# A nanobody against an eL8/eL30/eS12/Gadd45 domain protein

The nanobody covers a stretch of beta sheet and the helices on either side, a surface where nonpolar side chains lie among arginines and lysines. It belongs to the target, a ribosomal protein eL8/eL30/eS12/Gadd45 domain-containing protein from the FCB group of bacteria. All structures and binding outcomes here are computer predictions, not measurements.

Target sequence: MALLGIARRAGAVASGTGSTRRALKEGRARLVLFAQDASETQRDKVMKLLVHGRTPRAIVGTREALGLAVGSAPVSAVAVTDKELAKELIARLAVKSAIPVANGSRR

Starting nanobody: QVQLVESGGGLVQPRGSLRLSCAASGFNFNIYQMSWYRQAPGKEREMVSTIDFQGGLTNYSDSVKGRFTISRDNAKNTVYLHMNSLKPEDTAVYYCNAYNGYDDPWGQGTQVTVSS

Predicted complex (target, then binder):
Amino acid sequence: MALLGIARRAGAVASGTGSTRRALKEGRARLVLFAQDASETQRDKVMKLLVHGRTPRAIVGTREALGLAVGSAPVSAVAVTDKELAKELIARLAVKSAIPVANGSRR
Amino acid sequence: QVQLVESGGGLVQPRGSLRLSCAASGFNFNIYQMSWYRQAPGKEREMVSTIDFQGGLTNYSDSVKGRFTISRDNAKNTVYLHMNSLKPEDTAVYYCNAYNGYDDPWGQGTQVTVSS
Repeated sequence: MALLGIARRAGAVASGTGSTRRALKEGRARLVLFAQDASETQRDKVMKLLVHGRTPRAIVGTREALGLAVGSAPVSAVAVTDKELAKELIARLAVKSAIPVANGSRR
Repeated sequence: QVQLVESGGGLVQPRGSLRLSCAASGFNFNIYQMSWYRQAPGKEREMVSTIDFQGGLTNYSDSVKGRFTISRDNAKNTVYLHMNSLKPEDTAVYYCNAYNGYDDPWGQGTQVTVSS
């Protein structure tokens, strides 16, 4: 995900479960992304900090895809810490897919 | 485009039950926290219940706790409110709301009336 890579280069990403939890505790998290293949245990560690807040959250990609996008080993969660980049990411995620063709034919 | 459509409201006697539904379309339902709010005449809109994007975390106002149950079916893009042990104080227009952090569309509401 190119926009997530841009956010990482801008210093606006906390990568991994521990860093995501820290960003949430410090009030810096503007969006939390979970890998679709994260274990329930790893997801619950982060979800405990989301239970009373309205910080947006989504499941996207695999642990491998998230790690690649932020230049790291596979990760179960990332936090985006820049409000404007988080808003743009959410706007892209909110679009409902209606594409009948294979993904490989899209730009 | 983006739509939330509530249904299932109506007139019911005290201690009765109703199930409200809210059908969503035009957006990726799976990234939204879903909520029910209600507004009685002359009062401010108040939160009734919320359910997180995956359905595992729910919250209820004290006035409905133990009587109402929120659930969601992400395959059907629908959120439900099962209301039991209804009281005249539950009379209100019930609104469905979706929230993704930056966008919070609302439905048009469904009337629930609990007669004495």

Numbering runs sequentially along each chain, without an antibody scheme. Mutations are always in the binder, and the residues they contact are the target's. Each design is built from the running best and compared with it, beginning with the starting nanobody.

## The central patch and its edges

What does F53D do? In CDR2, the binder's F53 lies against the target's F34, M47, R57, A58 and I59.

Prediction: Computed binding goes down, and no reliable pose emerges. Aspartate probably gives up too much nonpolar contact and is costly to bury, even near an arginine.

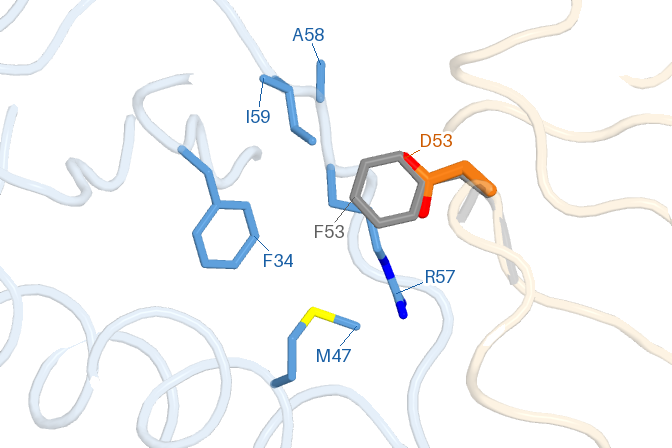
F53D laid onto the earlier pose by target F34, M47, R57, A58 and I59, with the old side chain gray, the new one orange and target residues blue. Dashes in these pictures mark polar contacts in a single prediction; the discussion ignores those that don't recur across predictions.

How do L57N and Y99M fare together? The binder's L57 touches target V51, while Y99 in CDR3 rests against target R54.

Prediction: The pair is computed to be unfavorable, leaving the binder's placement uncertain. A polar group beside valine or the loss of a ring beside arginine could each be responsible.

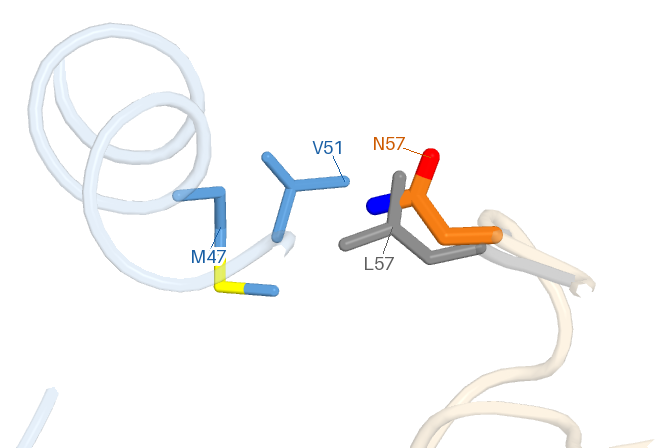
L57N laid onto the earlier pose, near target M47 and V51.

What about I31L with Y32W in CDR1? I31 contacts target A58, L93 and A94, and Y32 only grazes A94.

Prediction: Computed binding is about unchanged, so the starting design stays. The pose shifts, with L31 touching only A94 and W32 finding no lasting partner. The contacts do not explain the even result.

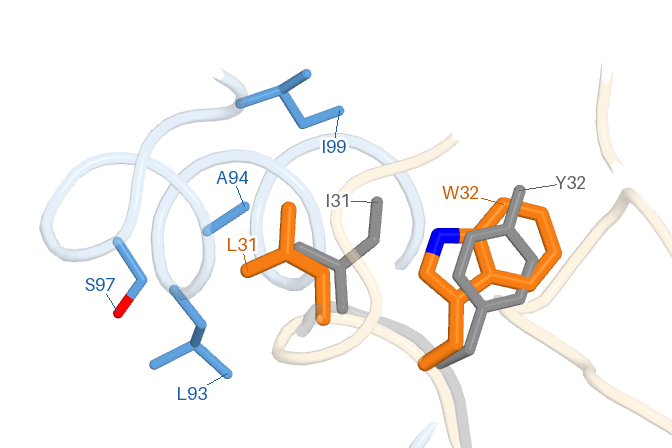
I31L and Y32W near target L93 and A94, with the old binder laid onto the new pose.

What follows from D52K? The binder's D52 forms a salt bridge with target R57.

Prediction: The modelled interaction gets weaker, with no dependable pose. Lysine puts a positive charge where an acid paired with arginine, likely turning attraction into repulsion.

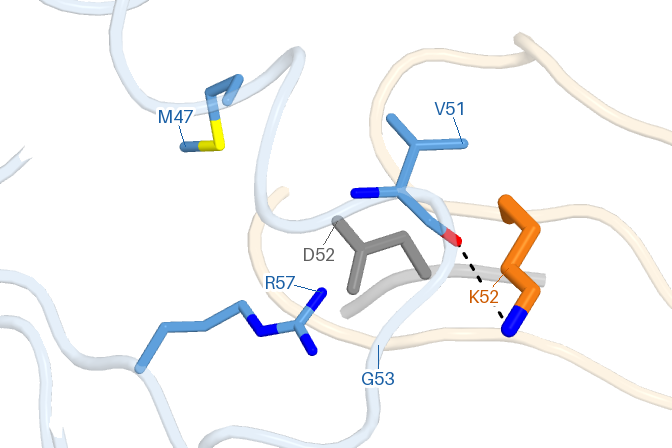
D52K with target M47, V51 and R57.

What happens with F27W and N100D? The binder's F27 brushes target A94 and K96, and N100 sits against I90.

Prediction: The combination is expected to hurt, and the complex is poorly defined. Tryptophan may be too bulky, or a charge beside isoleucine may be costly.

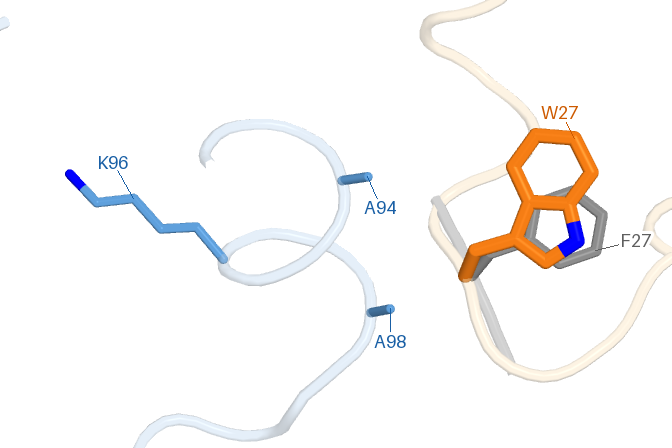
F27W beside target A94 and K96.

How does the binder respond to I31T, F53I and Q54F? I31 meets target A58, L93 and A94, F53 covers the central patch around F34 and I59, and Q54 touches I59.

Prediction: Computed binding goes down, and the model cannot place the binder with confidence. Threonine may cover the nonpolar site at L93 less well, but no mutation is tested alone here.

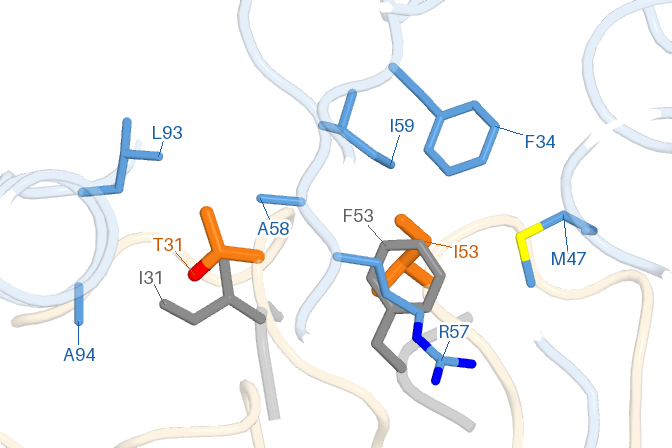
F53I and I31T among target F34, M47, I59, L93 and A94.

What comes of F53Y with Y99F? One adds a hydroxyl to the ring on the central patch, and the other removes it from the ring against target R54.

Prediction: This exchange is computed to be unfavorable and yields no trustworthy pose. The new hydroxyl may be hard to bury, or the old one may be useful near the arginine.

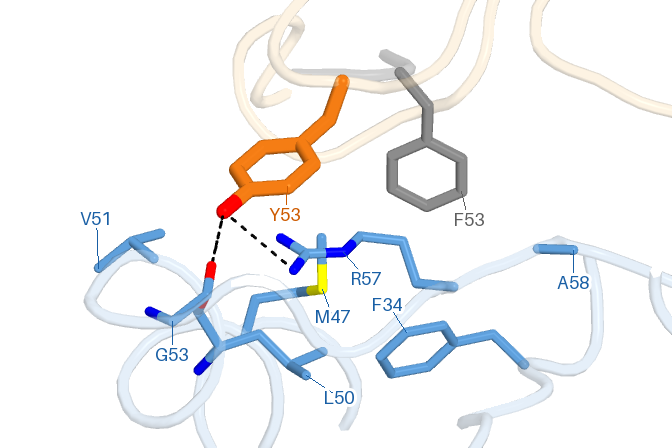
F53Y with target F34, M47, V51 and R57.

## The outer contacts of CDR3 and CDR1

What does Y99Q do by itself? The binder's Y99 lies along target R54.

Prediction: The modelled interaction gets weaker and the pose becomes uncertain. Glutamine can form hydrogen bonds but lacks a broad aromatic face, which may be what suits the arginine.

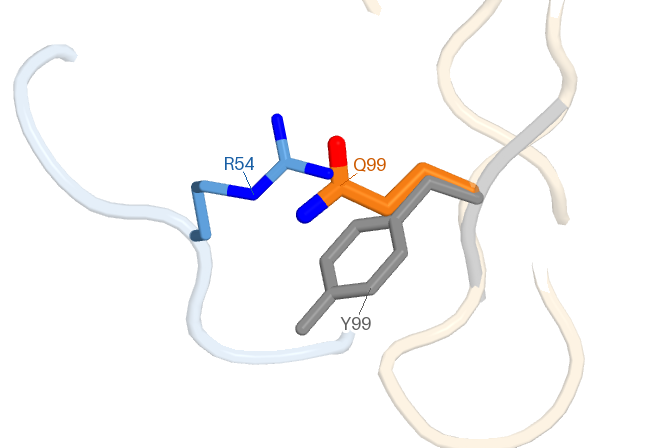
Y99Q laid onto the earlier pose, beside target R54.

And F27S by itself? The binder's F27 makes only glancing contact with target A94 and K96.

Prediction: Serine is expected to hurt, and no clear pose is found. Such light contacts do not explain the loss, though a very small side chain might alter the shape of CDR1.

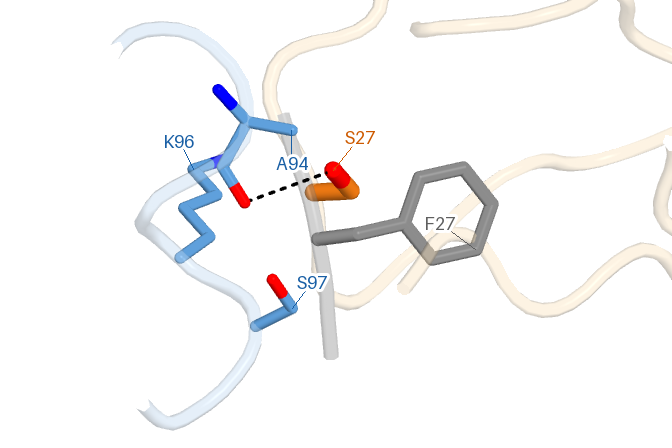
F27S near target A94, K96 and S97.

## CDR2 and the neighboring CDR1 loop

What is the effect of F27V, F53I and L57F? F27 skims target A94 and K96, F53 spans F34, M47 and the strand from R57 to I59, and L57 touches V51.

Prediction: Computed binding goes up, and this design becomes the running best. V27 still grazes A94. I53 keeps to target R57, A58 and I59, while the binder's F57 reaches M47 as well as V51. The larger ring may take over helix surface that isoleucine leaves free, although the credit cannot be divided. F53I also appeared in an unfavorable design, so its companions seem to matter.

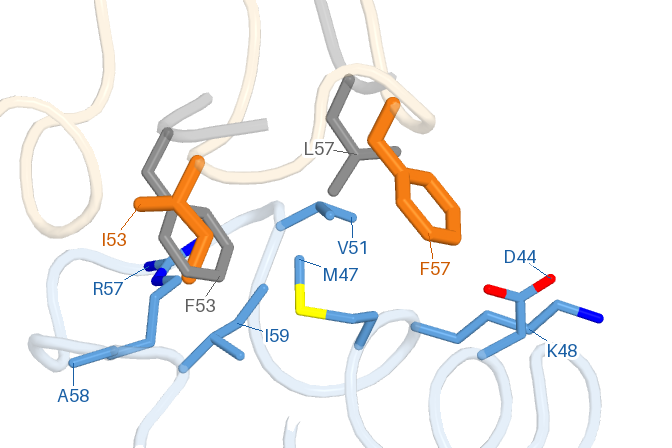
F53I and L57F against target M47, V51, R57, A58 and I59.

Where do Y32W, D52N and F57S lead? Y32 lightly touches target A94, D52 contacts M47 and pairs with R57, and the binder's F57 covers M47 and V51.

Prediction: The modelled interaction gets much weaker, with no credible pose. Removing both the charge for the salt bridge and the ring on the helix is a plausible cause. Y32W was tolerated earlier, alongside I31L.

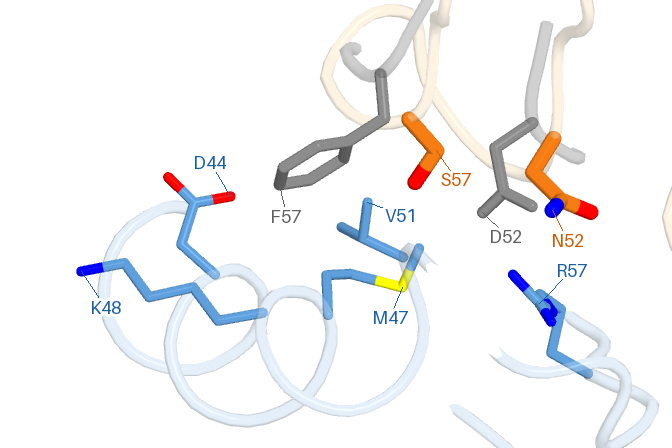
D52N and F57S near target M47, V51 and R57.

How do Q54F and G56S perform? The binder's Q54 touches target I59, while G56 has no consistent contact.

Prediction: The pair is computed to be favorable and is carried forward in a new running best. F54 spreads over target F34, R43, M47 and I59, and S56 brushes R43 and D44. The binder's N30 gains a backbone hydrogen bond with target I59, and I53 reaches F34, while N28 loses its contact and backbone bond with A94. Fuller coverage of the nonpolar patch probably outweighs that loss, though serine may contribute too.

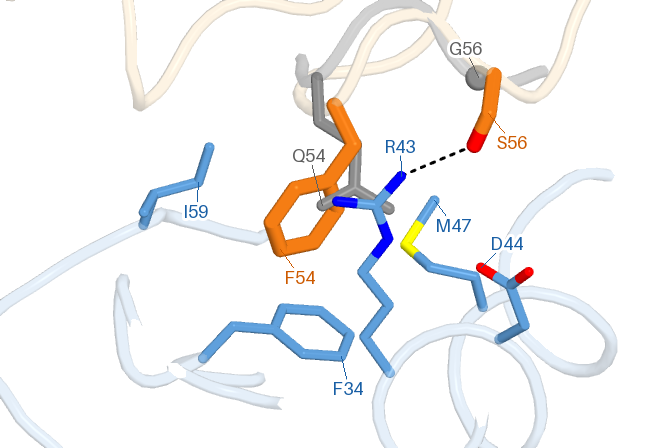
Q54F and G56S with target F34, R43, D44, M47 and I59.

What does V27Q change? In the running best, the binder's V27 no longer holds any steady contact with the target.

Prediction: Computed binding goes up sharply, and Q27 joins the running best. Glutamine rests against target A94, the binder's N28 regains its contact and backbone hydrogen bond there, and Y102 adds contact with target P56. This mutation alone accounts for the gain, perhaps because a long, flexible side chain lets CDR1 settle against the helix end.

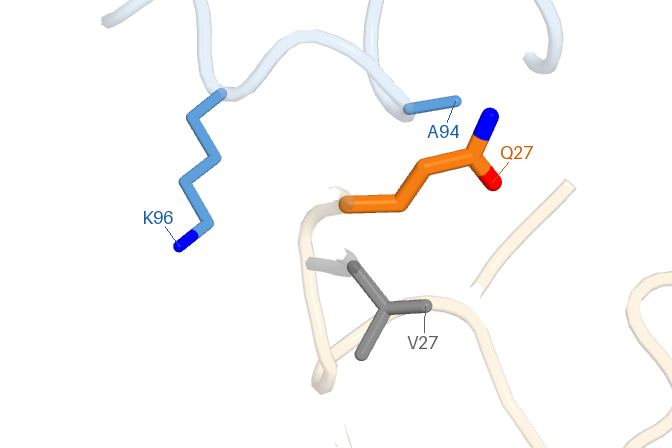
V27Q beside target A94 and K96.

## CDR3 and the core of the interface

What results from N59W with Y102L? The binder's N59 has no stable partner. Y102 lies against target P56, K87 and I90 and hydrogen-bonds to the K87 backbone.

Prediction: These mutations are expected to hurt, and are not kept. W59 finds no partner either. L102 retains K87 and I90 and adds A91, but loses P56 and the hydrogen bond. Elsewhere, the binder's N30 loses side-by-side contact with target I59, D52 moves against R57, and Y99 shifts its hydrogen bond to the R54 backbone. Losing tyrosine's reach and hydroxyl seems the likelier cause.

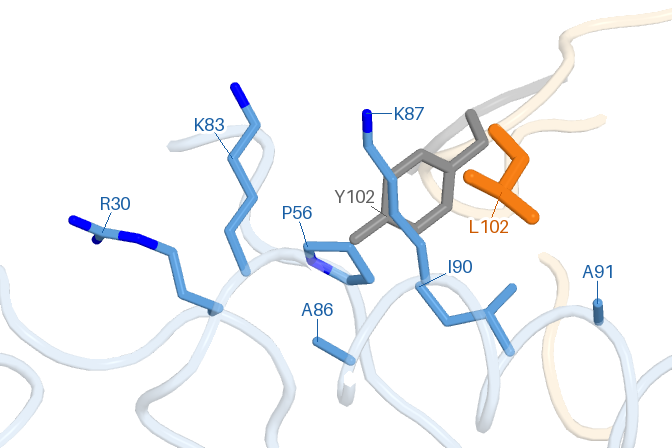
Y102L among target P56, K87, I90 and A91.

How about F54V with Y99S? The binder's F54 covers target F34, R43, M47 and I59, and Y99 both rests on and hydrogen-bonds to target R54.

Prediction: The modelled interaction gets weaker. V54 keeps only R43 and M47, and S99 hardly reaches its arginine. The binder's N30 also loses its contact and backbone bond with target I59, and Q33 its hydrogen bond to R57. The shorter side chains probably leave gaps that loosen neighboring contacts.

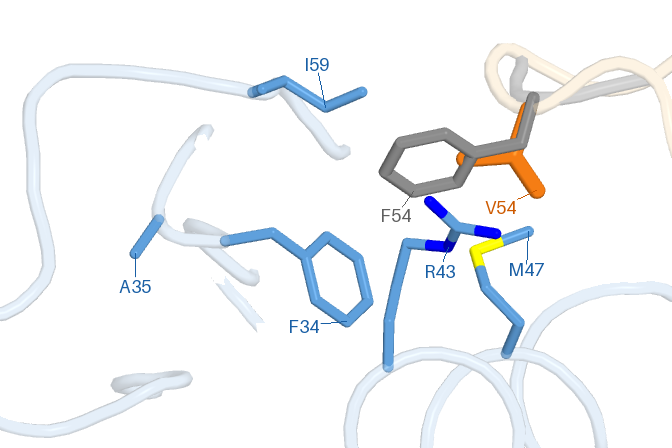
F54V with target F34, R43, M47 and I59.

What do I53A and G101D bring? I53 sits against target F34, R57, A58 and I59, while G101 just skirts target R54 and P56.

Prediction: Computed binding goes down steeply, and no pose is convincing. Alanine may leave a hollow at the center, and aspartate may crowd or reshape CDR3 where glycine fitted.

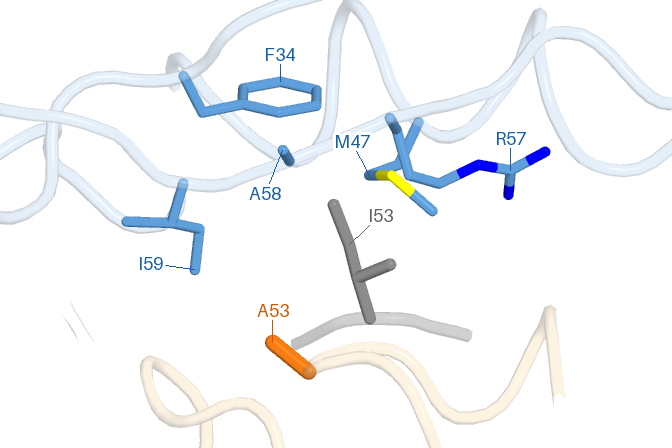
I53A with target F34, R57, A58 and I59.

What happens with I31E, I53E and Y102E? I31 contacts target A58, L93 and A94, I53 the central patch, and Y102 target P56, K87 and I90.

Prediction: The set is computed to be strongly unfavorable, with the binding position unresolved. Despite the basic residues nearby, these sites are largely nonpolar, and burying glutamates there is probably costly.

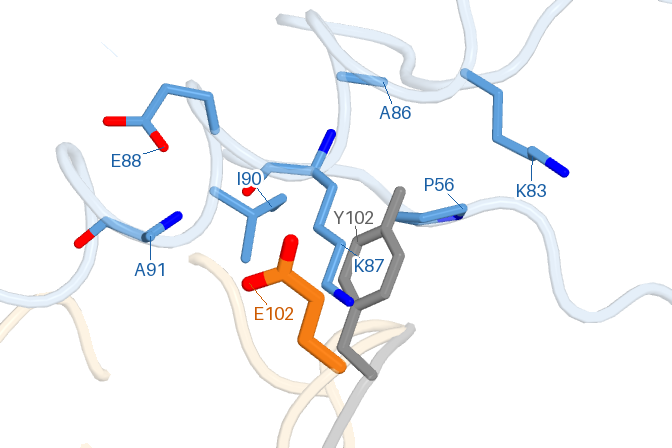
Y102E laid onto the earlier pose, near target P56, K87 and I90.

## What the target wants from a binder

The overall best is the design that introduces V27Q. It differs from the start by F27Q, F53I, Q54F, G56S and L57F, and its predicted binding is far stronger, with a confidently modelled interface.

Final nanobody: QVQLVESGGGLVQPRGSLRLSCAASGQNFNIYQMSWYRQAPGKEREMVSTIDIFGSFTNYSDSVKGRFTISRDNAKNTVYLHMNSLKPEDTAVYYCNAYNGYDDPWGQGTQVTVSS

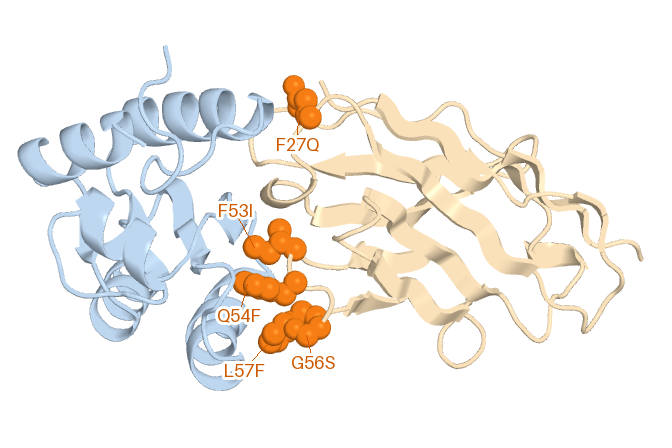
The final complex, with the target pale blue, the binder pale orange and side chains that differ from the start as orange spheres.

The predictions favor a nonpolar CDR2 core. The binder's I53 covers the target strand from R57 to I59, F54 spreads over F34, R43, M47 and I59, and F57 lies along the helix at D44, M47, K48 and V51. Beside them, an acid at binder position 52 pairs with target R57, which also hydrogen-bonds to the binder's Q33.

In CDR1, they favor glutamine at 27 against target A94 and a nonpolar residue at 31 by L93, with the binder's N28 and N30 making backbone bonds to A94 and I59. In CDR3, they favor tyrosines, which offer both a ring and a hydroxyl: Y99 against target R54, and Y102 against P56, K87 and I90.

The predictions argue against an acid at binder position 53, a positive charge at 52, and small or polar replacements for the contacting rings at 54, 57, 99 and 102, though much of this evidence comes from combined mutations. The target's many basic residues do not make added acids generally useful: in these models, its nonpolar patches are best met by closely fitting nonpolar side chains.